User: An arginine on a strand of my target lies against a phenylalanine, a tryptophan and two aspartates of a 91-residue minibinder. The target is a Chitinibacteraceae protein annotated as "Transposase and inactivated derivatives", possibly one domain of it.

Target: MMPPFTLLQLVVEPVDMRLGIEGLSTKIHASLQHSPLEGAAYAFRNQRSNRLKVLLWDRSGVWLAQRRLHHGRFVWPQAGDALFTLDAAQWQWLVSGVDWQRLSPPPLPEYAY

Starting binder: MTTKEVVEKIVAIAESKENAEVFEVLEDEVLIDFKVKAENGEDAYLGKDVYIDGDRVDVVTPLWDLNDFMIGPEIGPVSMSAEEFFEILKQ

Modelled complex:
Amino acid sequence: MMPPFTLLQLVVEPVDMRLGIEGLSTKIHASLQHSPLEGAAYAFRNQRSNRLKVLLWDRSGVWLAQRRLHHGRFVWPQAGDALFTLDAAQWQWLVSGVDWQRLSPPPLPEYAY
Amino acid sequence: MTTKEVVEKIVAIAESKENAEVFEVLEDEVLIDFKVKAENGEDAYLGKDVYIDGDRVDVVTPLWDLNDFMIGPEIGPVSMSAEEFFEILKQ
Repeated sequence: MMPPFTLLQLVVEPVDMRLGIEGLSTKIHASLQHSPLEGAAYAFRNQRSNRLKVLLWDRSGVWLAQRRLHHGRFVWPQAGDALFTLDAAQWQWLVSGVDWQRLSPPPLPEYAY
Repeated sequence: MTTKEVVEKIVAIAESKENAEVFEVLEDEVLIDFKVKAENGEDAYLGKDVYIDGDRVDVVTPLWDLNDFMIGPEIGPVSMSAEEFFEILKQ
């Protein structure tokens, strides 16, 4: 299970899934003008978007997690900046293969008419 | 051998084995799962993610639980000839 994080960013461009901790770290450092933030998680996808790797720095070291889907794909942003920030709910939907970009907020509770 | 011929042979060998399943086949990649038991005795898949360039392959070996979360560190990539990999796969 992945440790807790305070910030999660998707790396928009796909990566070669042969990359491990060292190769993925290099890509993050090349994209940032500073060290990765402590407690930040960085998620990477393959071109087909059916596999992801997550790299997290904490005080003790670097943690690598992976997930794949048998069917479907992880919904990923296609344009804009190199990194895209998700909140915790969006991350949980993404990891489950849900289209988090198409989900509506839950309806407001029905109040007295 | 061409990339296509290597892919086809890897798939044929994998499909001949009772404990193997082909997870995905692409023009230059084959992902294979082998049914294994993890250290705790639970069912798992030992993956062989094979990246093919002619008669050379790179192999990454993850270990997956039945929910497709990685359990433990992956091994690789390890580069070898396609022929060397065919022999490993046949075992």

What does the site look like?

Advisor: That arginine is R68, part of a positively charged target surface that includes R18, R48, R51, K53 and R67. The binder meets it with four strands and adjoining loops, using acidic side chains to pair with the charges and nonpolar ones to cover the arginines. Every structure here, and every gain, loss or neutral effect, is a computational estimate rather than a measurement.

User: Classify the effect on binding of the binder changes D33→N, Y45→L and D68→N: increased, decreased or unchanged.

Advisor: Predicted to be about unchanged, so the starting design remains the current lead. Both aspartates trade salt bridges with target R68 for hydrogen bonds, which seem an adequate substitute. Binder position 68 keeps its backbone pairing but loses contact with target H70, and binder position 45 stays peripheral.

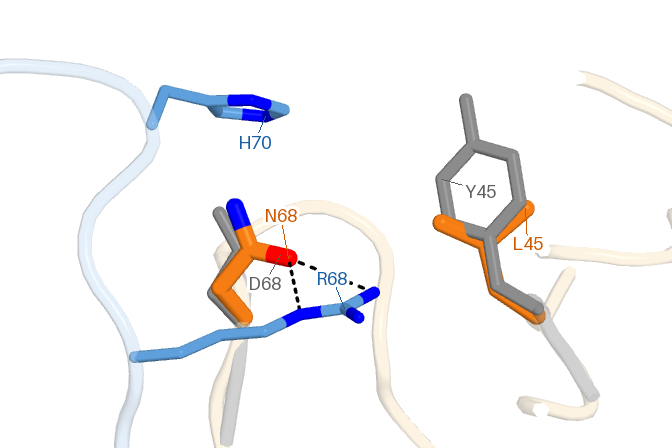
D68→N and Y45→L near target R68 and H70, with old side chains gray, new ones orange and target residues blue. The close-ups each come from a single predicted structure, whose polar contacts are dashed; some don't hold up in repeat predictions, and the text doesn't count them.

User: What's the likely effect of E24→L with M70→Q?

Advisor: Likely a large loss in binding, and the variant cannot be placed reliably. In the current lead, E24 on the first strand forms a salt bridge with target R48 and a hydrogen bond to target N50, while loop residue M70 pairs backbones with target Q66. Leucine cannot make those side-chain bonds, a plausible cause, though neither change is isolated.

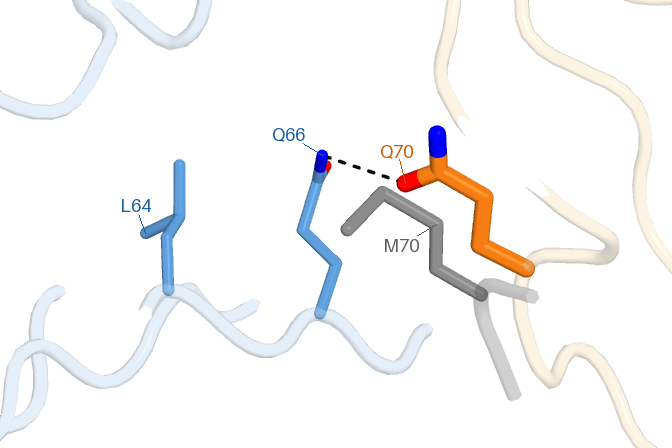
M70→Q beside target L64 and Q66.

User: Describe the binding consequence of D68→N with F69→Y or two.

Advisor: Essentially none, as predicted, so the current lead stays. Binder N68 gives up the salt bridge but hydrogen-bonds to target R68 and H70. Binder Y69 still lies against target R67 and adds a hydrogen bond to it. The loop appears to tolerate these similarly shaped replacements.

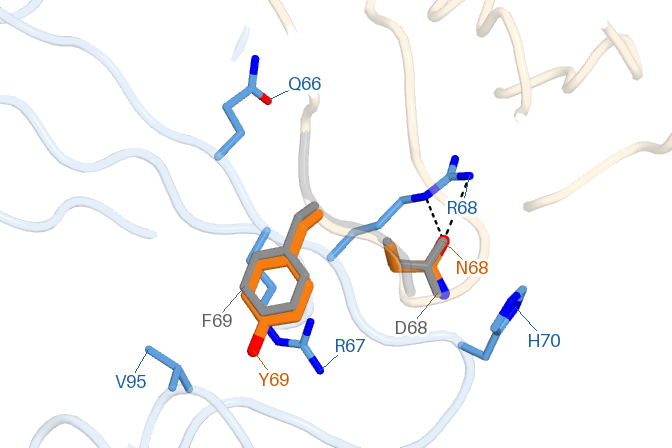
D68→N and F69→Y with target Q66, R67, R68, H70 and V95.

User: Might the variant with V22→I, L31→W and D68→N be expected to bind more poorly?

Advisor: No; it is predicted to bind better and becomes the current lead. On the second strand, W31 reaches target N50 as well as R51, which leucine already touched. Binder F23 gains contact with target L69, and binder W64 with target R51. Binder position 22 makes no lasting contact either way, and N68 again exchanges its salt bridge for a hydrogen bond. The broad indole may be responsible, but the gain belongs to the three changes together.

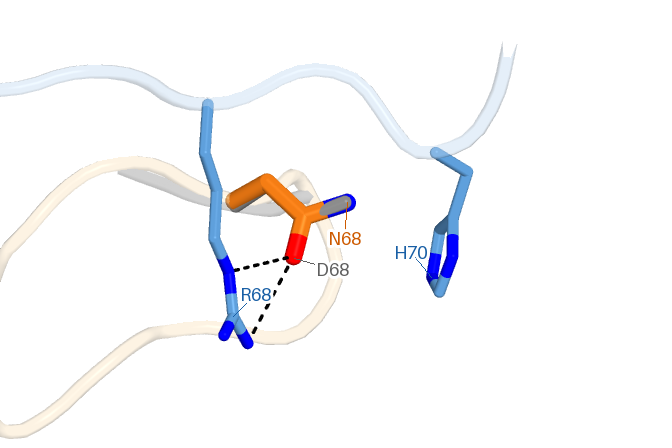
D68→N beside target R68 and H70.

User: Would L26→I, D49→A and D58→R likely compromise the binder's hold?

Advisor: Yes, severely, according to the prediction, which finds no dependable arrangement. In the current lead, L26 touches target R48, while D49 and D58 form salt bridges with target R51 and R18, respectively. Removing two acids and adding an arginine probably suits this positive surface badly.

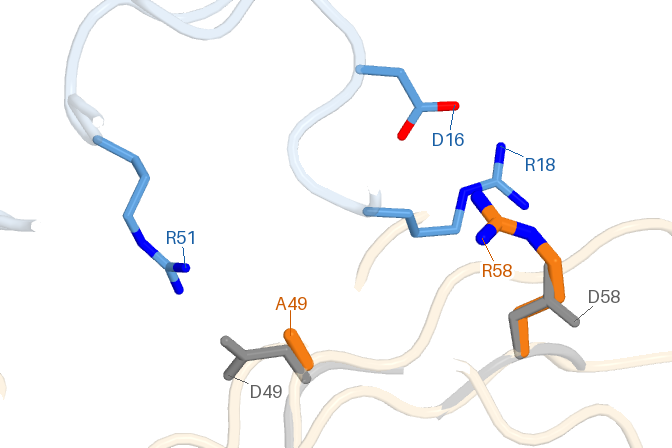
D58→R and D49→A, laid onto the earlier design's pose, with target D16, R18 and R51.

User: Does N68→F with E74→Y weaken or strengthen the association?

Advisor: It greatly weakens the modelled association. Binder loop residue E74 loses its salt bridge to target K53 and hydrogen bond to target Q66. Tyrosine instead bonds to the target backbone at R18 and L19 and touches G20, L64 and Q66 there. Binder F68 keeps the backbone pairing but lacks the side-chain hydrogen bond, and binder F23 leaves target L69 and H70. The new contacts apparently cannot repay those losses.

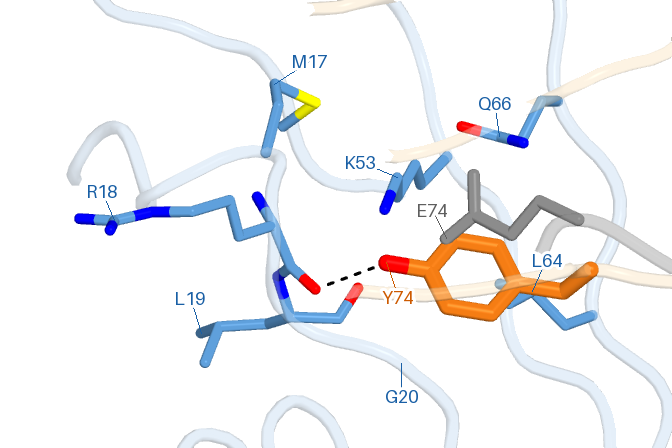
E74→Y among target R18, L19, G20, K53, L64 and Q66.

User: Classify D33→E: is binding increased, decreased or unchanged?

Advisor: Decreased, by prediction. This second-strand position forms a salt bridge with target R68 either way, so the contacts don't explain the result. Glutamate's extra length and flexibility may fit less well.

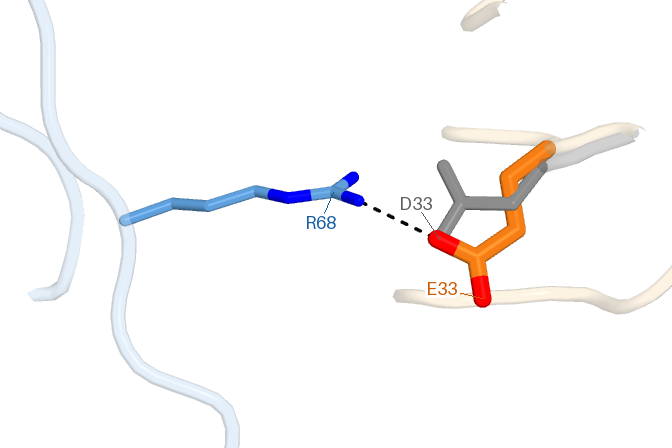
D33→E beside target R68.

User: What's the likely effect of D49→W?

Advisor: A large predicted loss in binding. On the third strand, tryptophan rests against target R51 but cannot replace the salt bridge. Binder F23, W31 and W64 also lose their contacts with target L69, N50 and R51, respectively. Since this change comes alone, the position clearly matters, though lost charge and added bulk may both contribute.

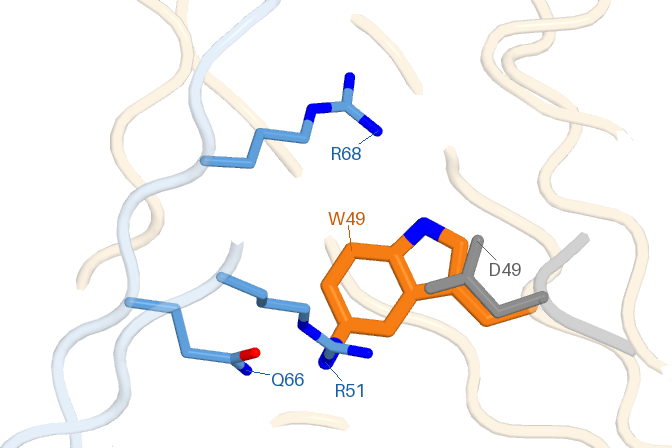
D49→W with target R51, Q66 and R68.

User: Describe the predicted binding consequence of V60→L.

Advisor: Improvement. This variant becomes the current lead. Both side chains lean on target R18 from the fourth strand, and binder P77 now touches that arginine too. Leucine's longer reach probably covers the arginine's hydrocarbon stem better.

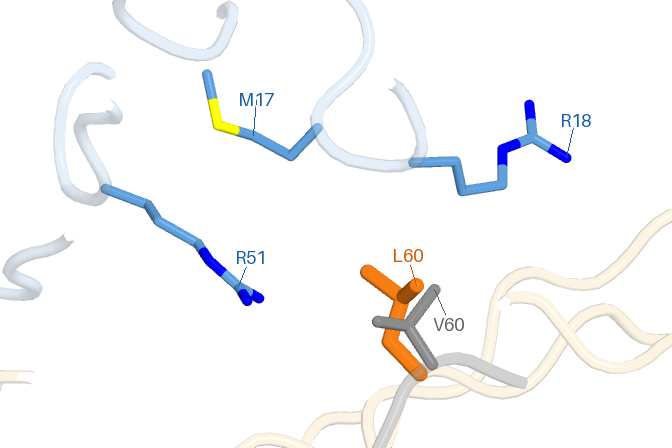
V60→L with target M17, R18 and R51.

User: Might P77→Q be expected to bind more poorly?

Advisor: Yes, poorer binding is expected. Glutamine still touches target R18, but binder E74 loses a salt bridge that it makes with target R51 in the current lead, and picks up contact with target L64. Proline's rigidity may help the loop aim E74.

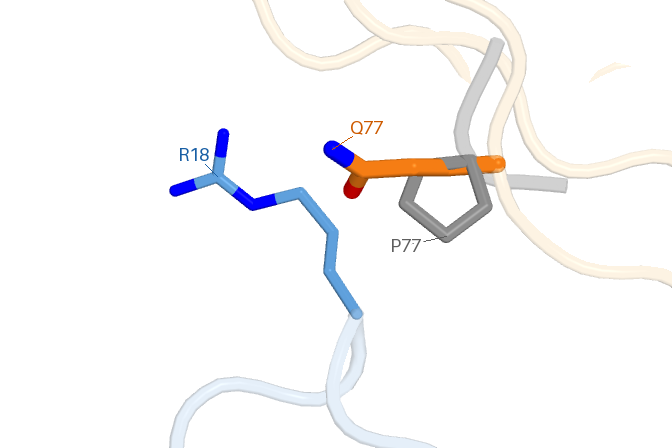
P77→Q beside target R18.

User: Would E24→L with N68→Q likely compromise the hold?

Advisor: Yes, the predicted hold is far weaker. Binder L24 loses the salt bridge to target R48 and only grazes target N50. Binder Q68 still hydrogen-bonds to target R68 but loses the backbone pairing. Either loss could matter, and added packing against target R68 and H70 doesn't appear to compensate.

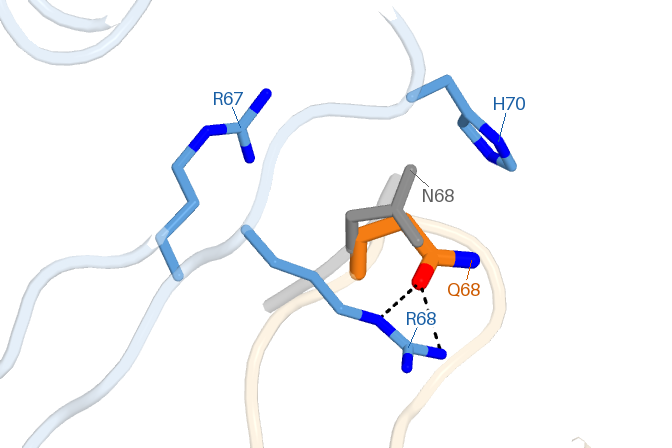
N68→Q with target R67, R68 and H70.

User: Does D49→N with E74→K weaken or strengthen the association?

Advisor: It is predicted to weaken it sharply, leaving no trustworthy placement. In the current lead, both acids pair with target R51, and E74 also engages target K53 and Q66. Neutralizing one and reversing the other plausibly turns attraction into repulsion.

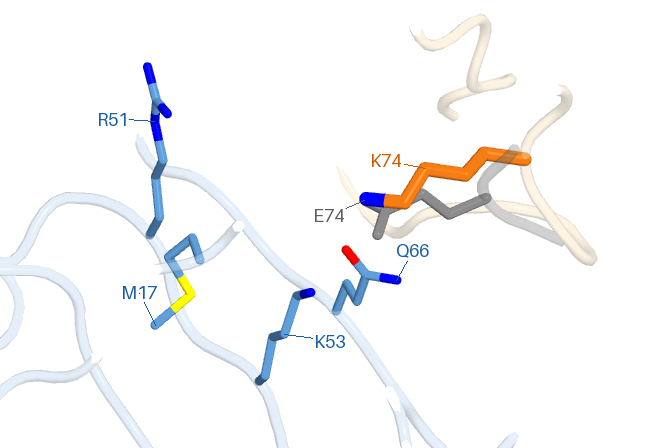
E74→K with target M17, R51, K53 and Q66.

User: Classify F69→L with E74→K: increased, decreased or unchanged binding?

Advisor: Greatly decreased, as computed. Binder K74 puts a positive charge near target K53, where glutamate forms a salt bridge. Binder L69 gives up the ring's contacts with target R67 and V95 and merely brushes target Q66. Repulsion is a likely contributor, but so is the lost packing.

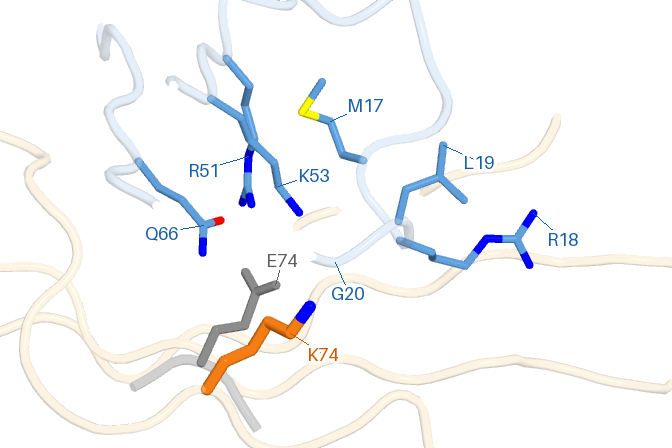
E74→K among target R18, R51, K53 and Q66.

User: What's the likely effect of D58→F with M70→Y?

Advisor: A large loss in binding is expected. Binder F58 stays against target R18 without the salt bridge, and binder P77 loses touch with that arginine. Binder Y70 keeps methionine's backbone pairing and packing with target Q66. The missing charge or the bulk of either ring could be responsible.

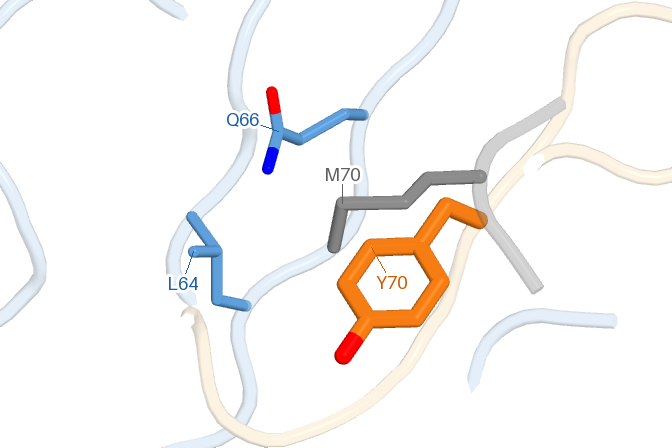
M70→Y beside target L64 and Q66.

User: What is the predicted binding consequence of N67→Q, N68→Q and F69→Y?

Advisor: Decline. The contacts offer no clear reason. The loop retains its backbone hydrogen bonds to target R67 and R68, Q68 adds a bond to target H70, and Y69 bonds to target R67 while trading target V95 for M1. More hydrogen bonds need not mean a better design.

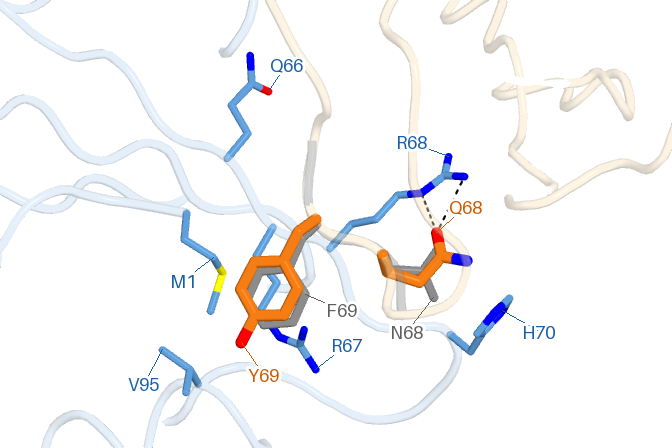
N68→Q and F69→Y with target M1, R67, R68, H70 and V95.

User: Might the variant with W31→Q, Y51→E and D58→Q be expected to bind more poorly?

Advisor: Yes, much poorer binding is expected, and its position on the target is uncertain. The changes remove the indole covering target N50 and R51, along with a ring and a salt bridge at target R18. Flexible polar side chains probably replace that broad surface poorly, though the three effects cannot be separated.

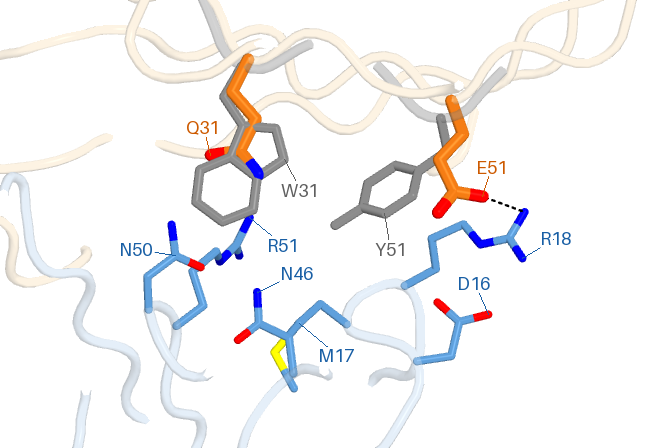
Y51→E and W31→Q with target M17, R18, N46, N50 and R51.

User: Would Y51→F with D58→G likely compromise the hold?

Advisor: Unlikely; the predicted hold stays about the same, and the current lead is kept. Binder F51 retains contact with target R18 and adds target M17, while G58 has no persistent contact. The salt bridge from binder D58 thus seems dispensable here, although phenylalanine may be offsetting its loss.

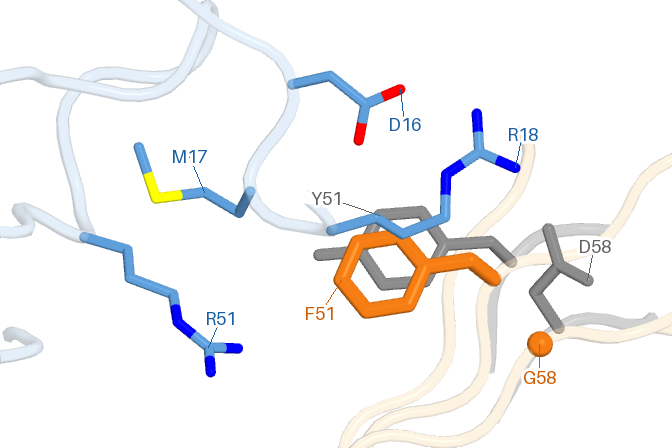
Y51→F and D58→G with target D16, M17, R18 and R51.

User: Does L26→S with M70→T weaken or strengthen the association?

Advisor: It strengthens the predicted association, making this the current lead. Binder S26 keeps leucine's contact with target R48 and adds a hydrogen bond, while binder E29 gains a salt bridge to the same arginine. Binder T70 preserves the pairing and packing with target Q66 and adds another bond to its backbone. Small hydroxyl side chains seem to suit these loops, though neither is tested alone.

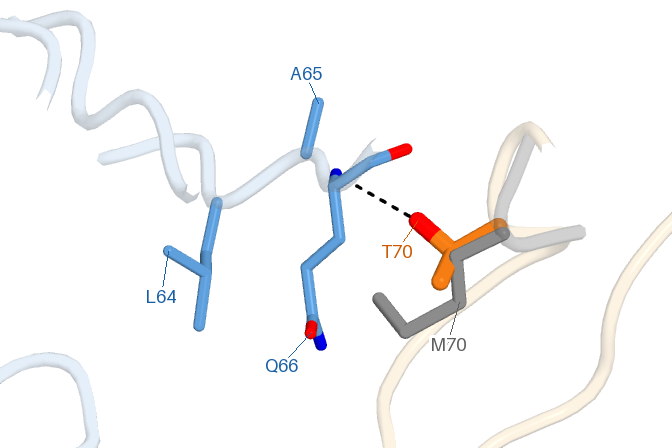
M70→T with target L64, A65 and Q66.

User: Classify D49→T with W64→Y: is binding increased, decreased or unchanged?

Advisor: Predicted to be greatly decreased. Binder T49 hardly reaches target R51, so the salt bridge disappears. Binder W64 spans target R51, Q66, R67 and R68, whereas tyrosine covers only the last. Binder Y51 gains a hydrogen bond to target R51, apparently too little to replace the charge pairing and coverage.

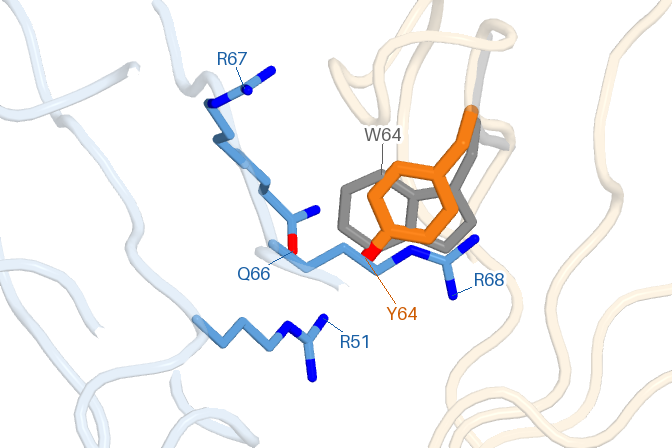
W64→Y with target R51, Q66, R67 and R68.

User: Which design is best overall?

Advisor: The one carrying V22→I, L26→S, L31→W, V60→L, D68→N and M70→T. It is predicted to be far better than the start, with a confidently modelled interface.

Final binder: MTTKEVVEKIVAIAESKENAEIFEVSEDEVWIDFKVKAENGEDAYLGKDVYIDGDRVDVLTPLWDLNNFTIGPEIGPVSMSAEEFFEILKQ

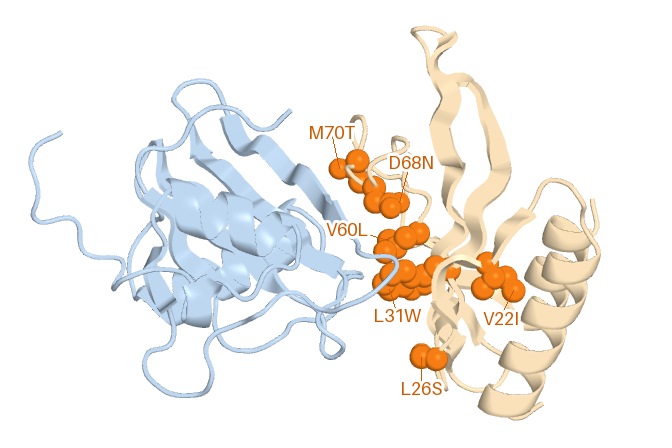
The whole final complex, with the target pale blue, the binder pale orange and side chains that differ from the start as orange spheres.

User: What does this target want from a binder?

Advisor: The predictions favor acids facing its positive charges: binder D49 at target R51, E74 at target R51 and K53, and E24 and E29 at target R48. Binder D33 does better than glutamate at target R68. Not every salt bridge is needed, since variants lacking those from binder positions 33, 58 or 68 can hold level.

They also favor nonpolar cover for the arginines: binder W31 and W64 around target R51, F23 at target R68, and an aromatic ring at position 69 against target R67. Target R18 suits a ring at binder position 51 and leucine over valine at 60.

In the binder's loops, they favor compact polar residues, with S26 bonding to target R48 and N68 and T70 pairing with the target backbone at R68 and Q66, plus proline at binder position 77.

They disfavor replacing binder D49, E24 or E74, adding positive charge, or enlarging binder position 68. Of those warnings, only the one for D49 has support from a change made alone; the others rest on combined changes.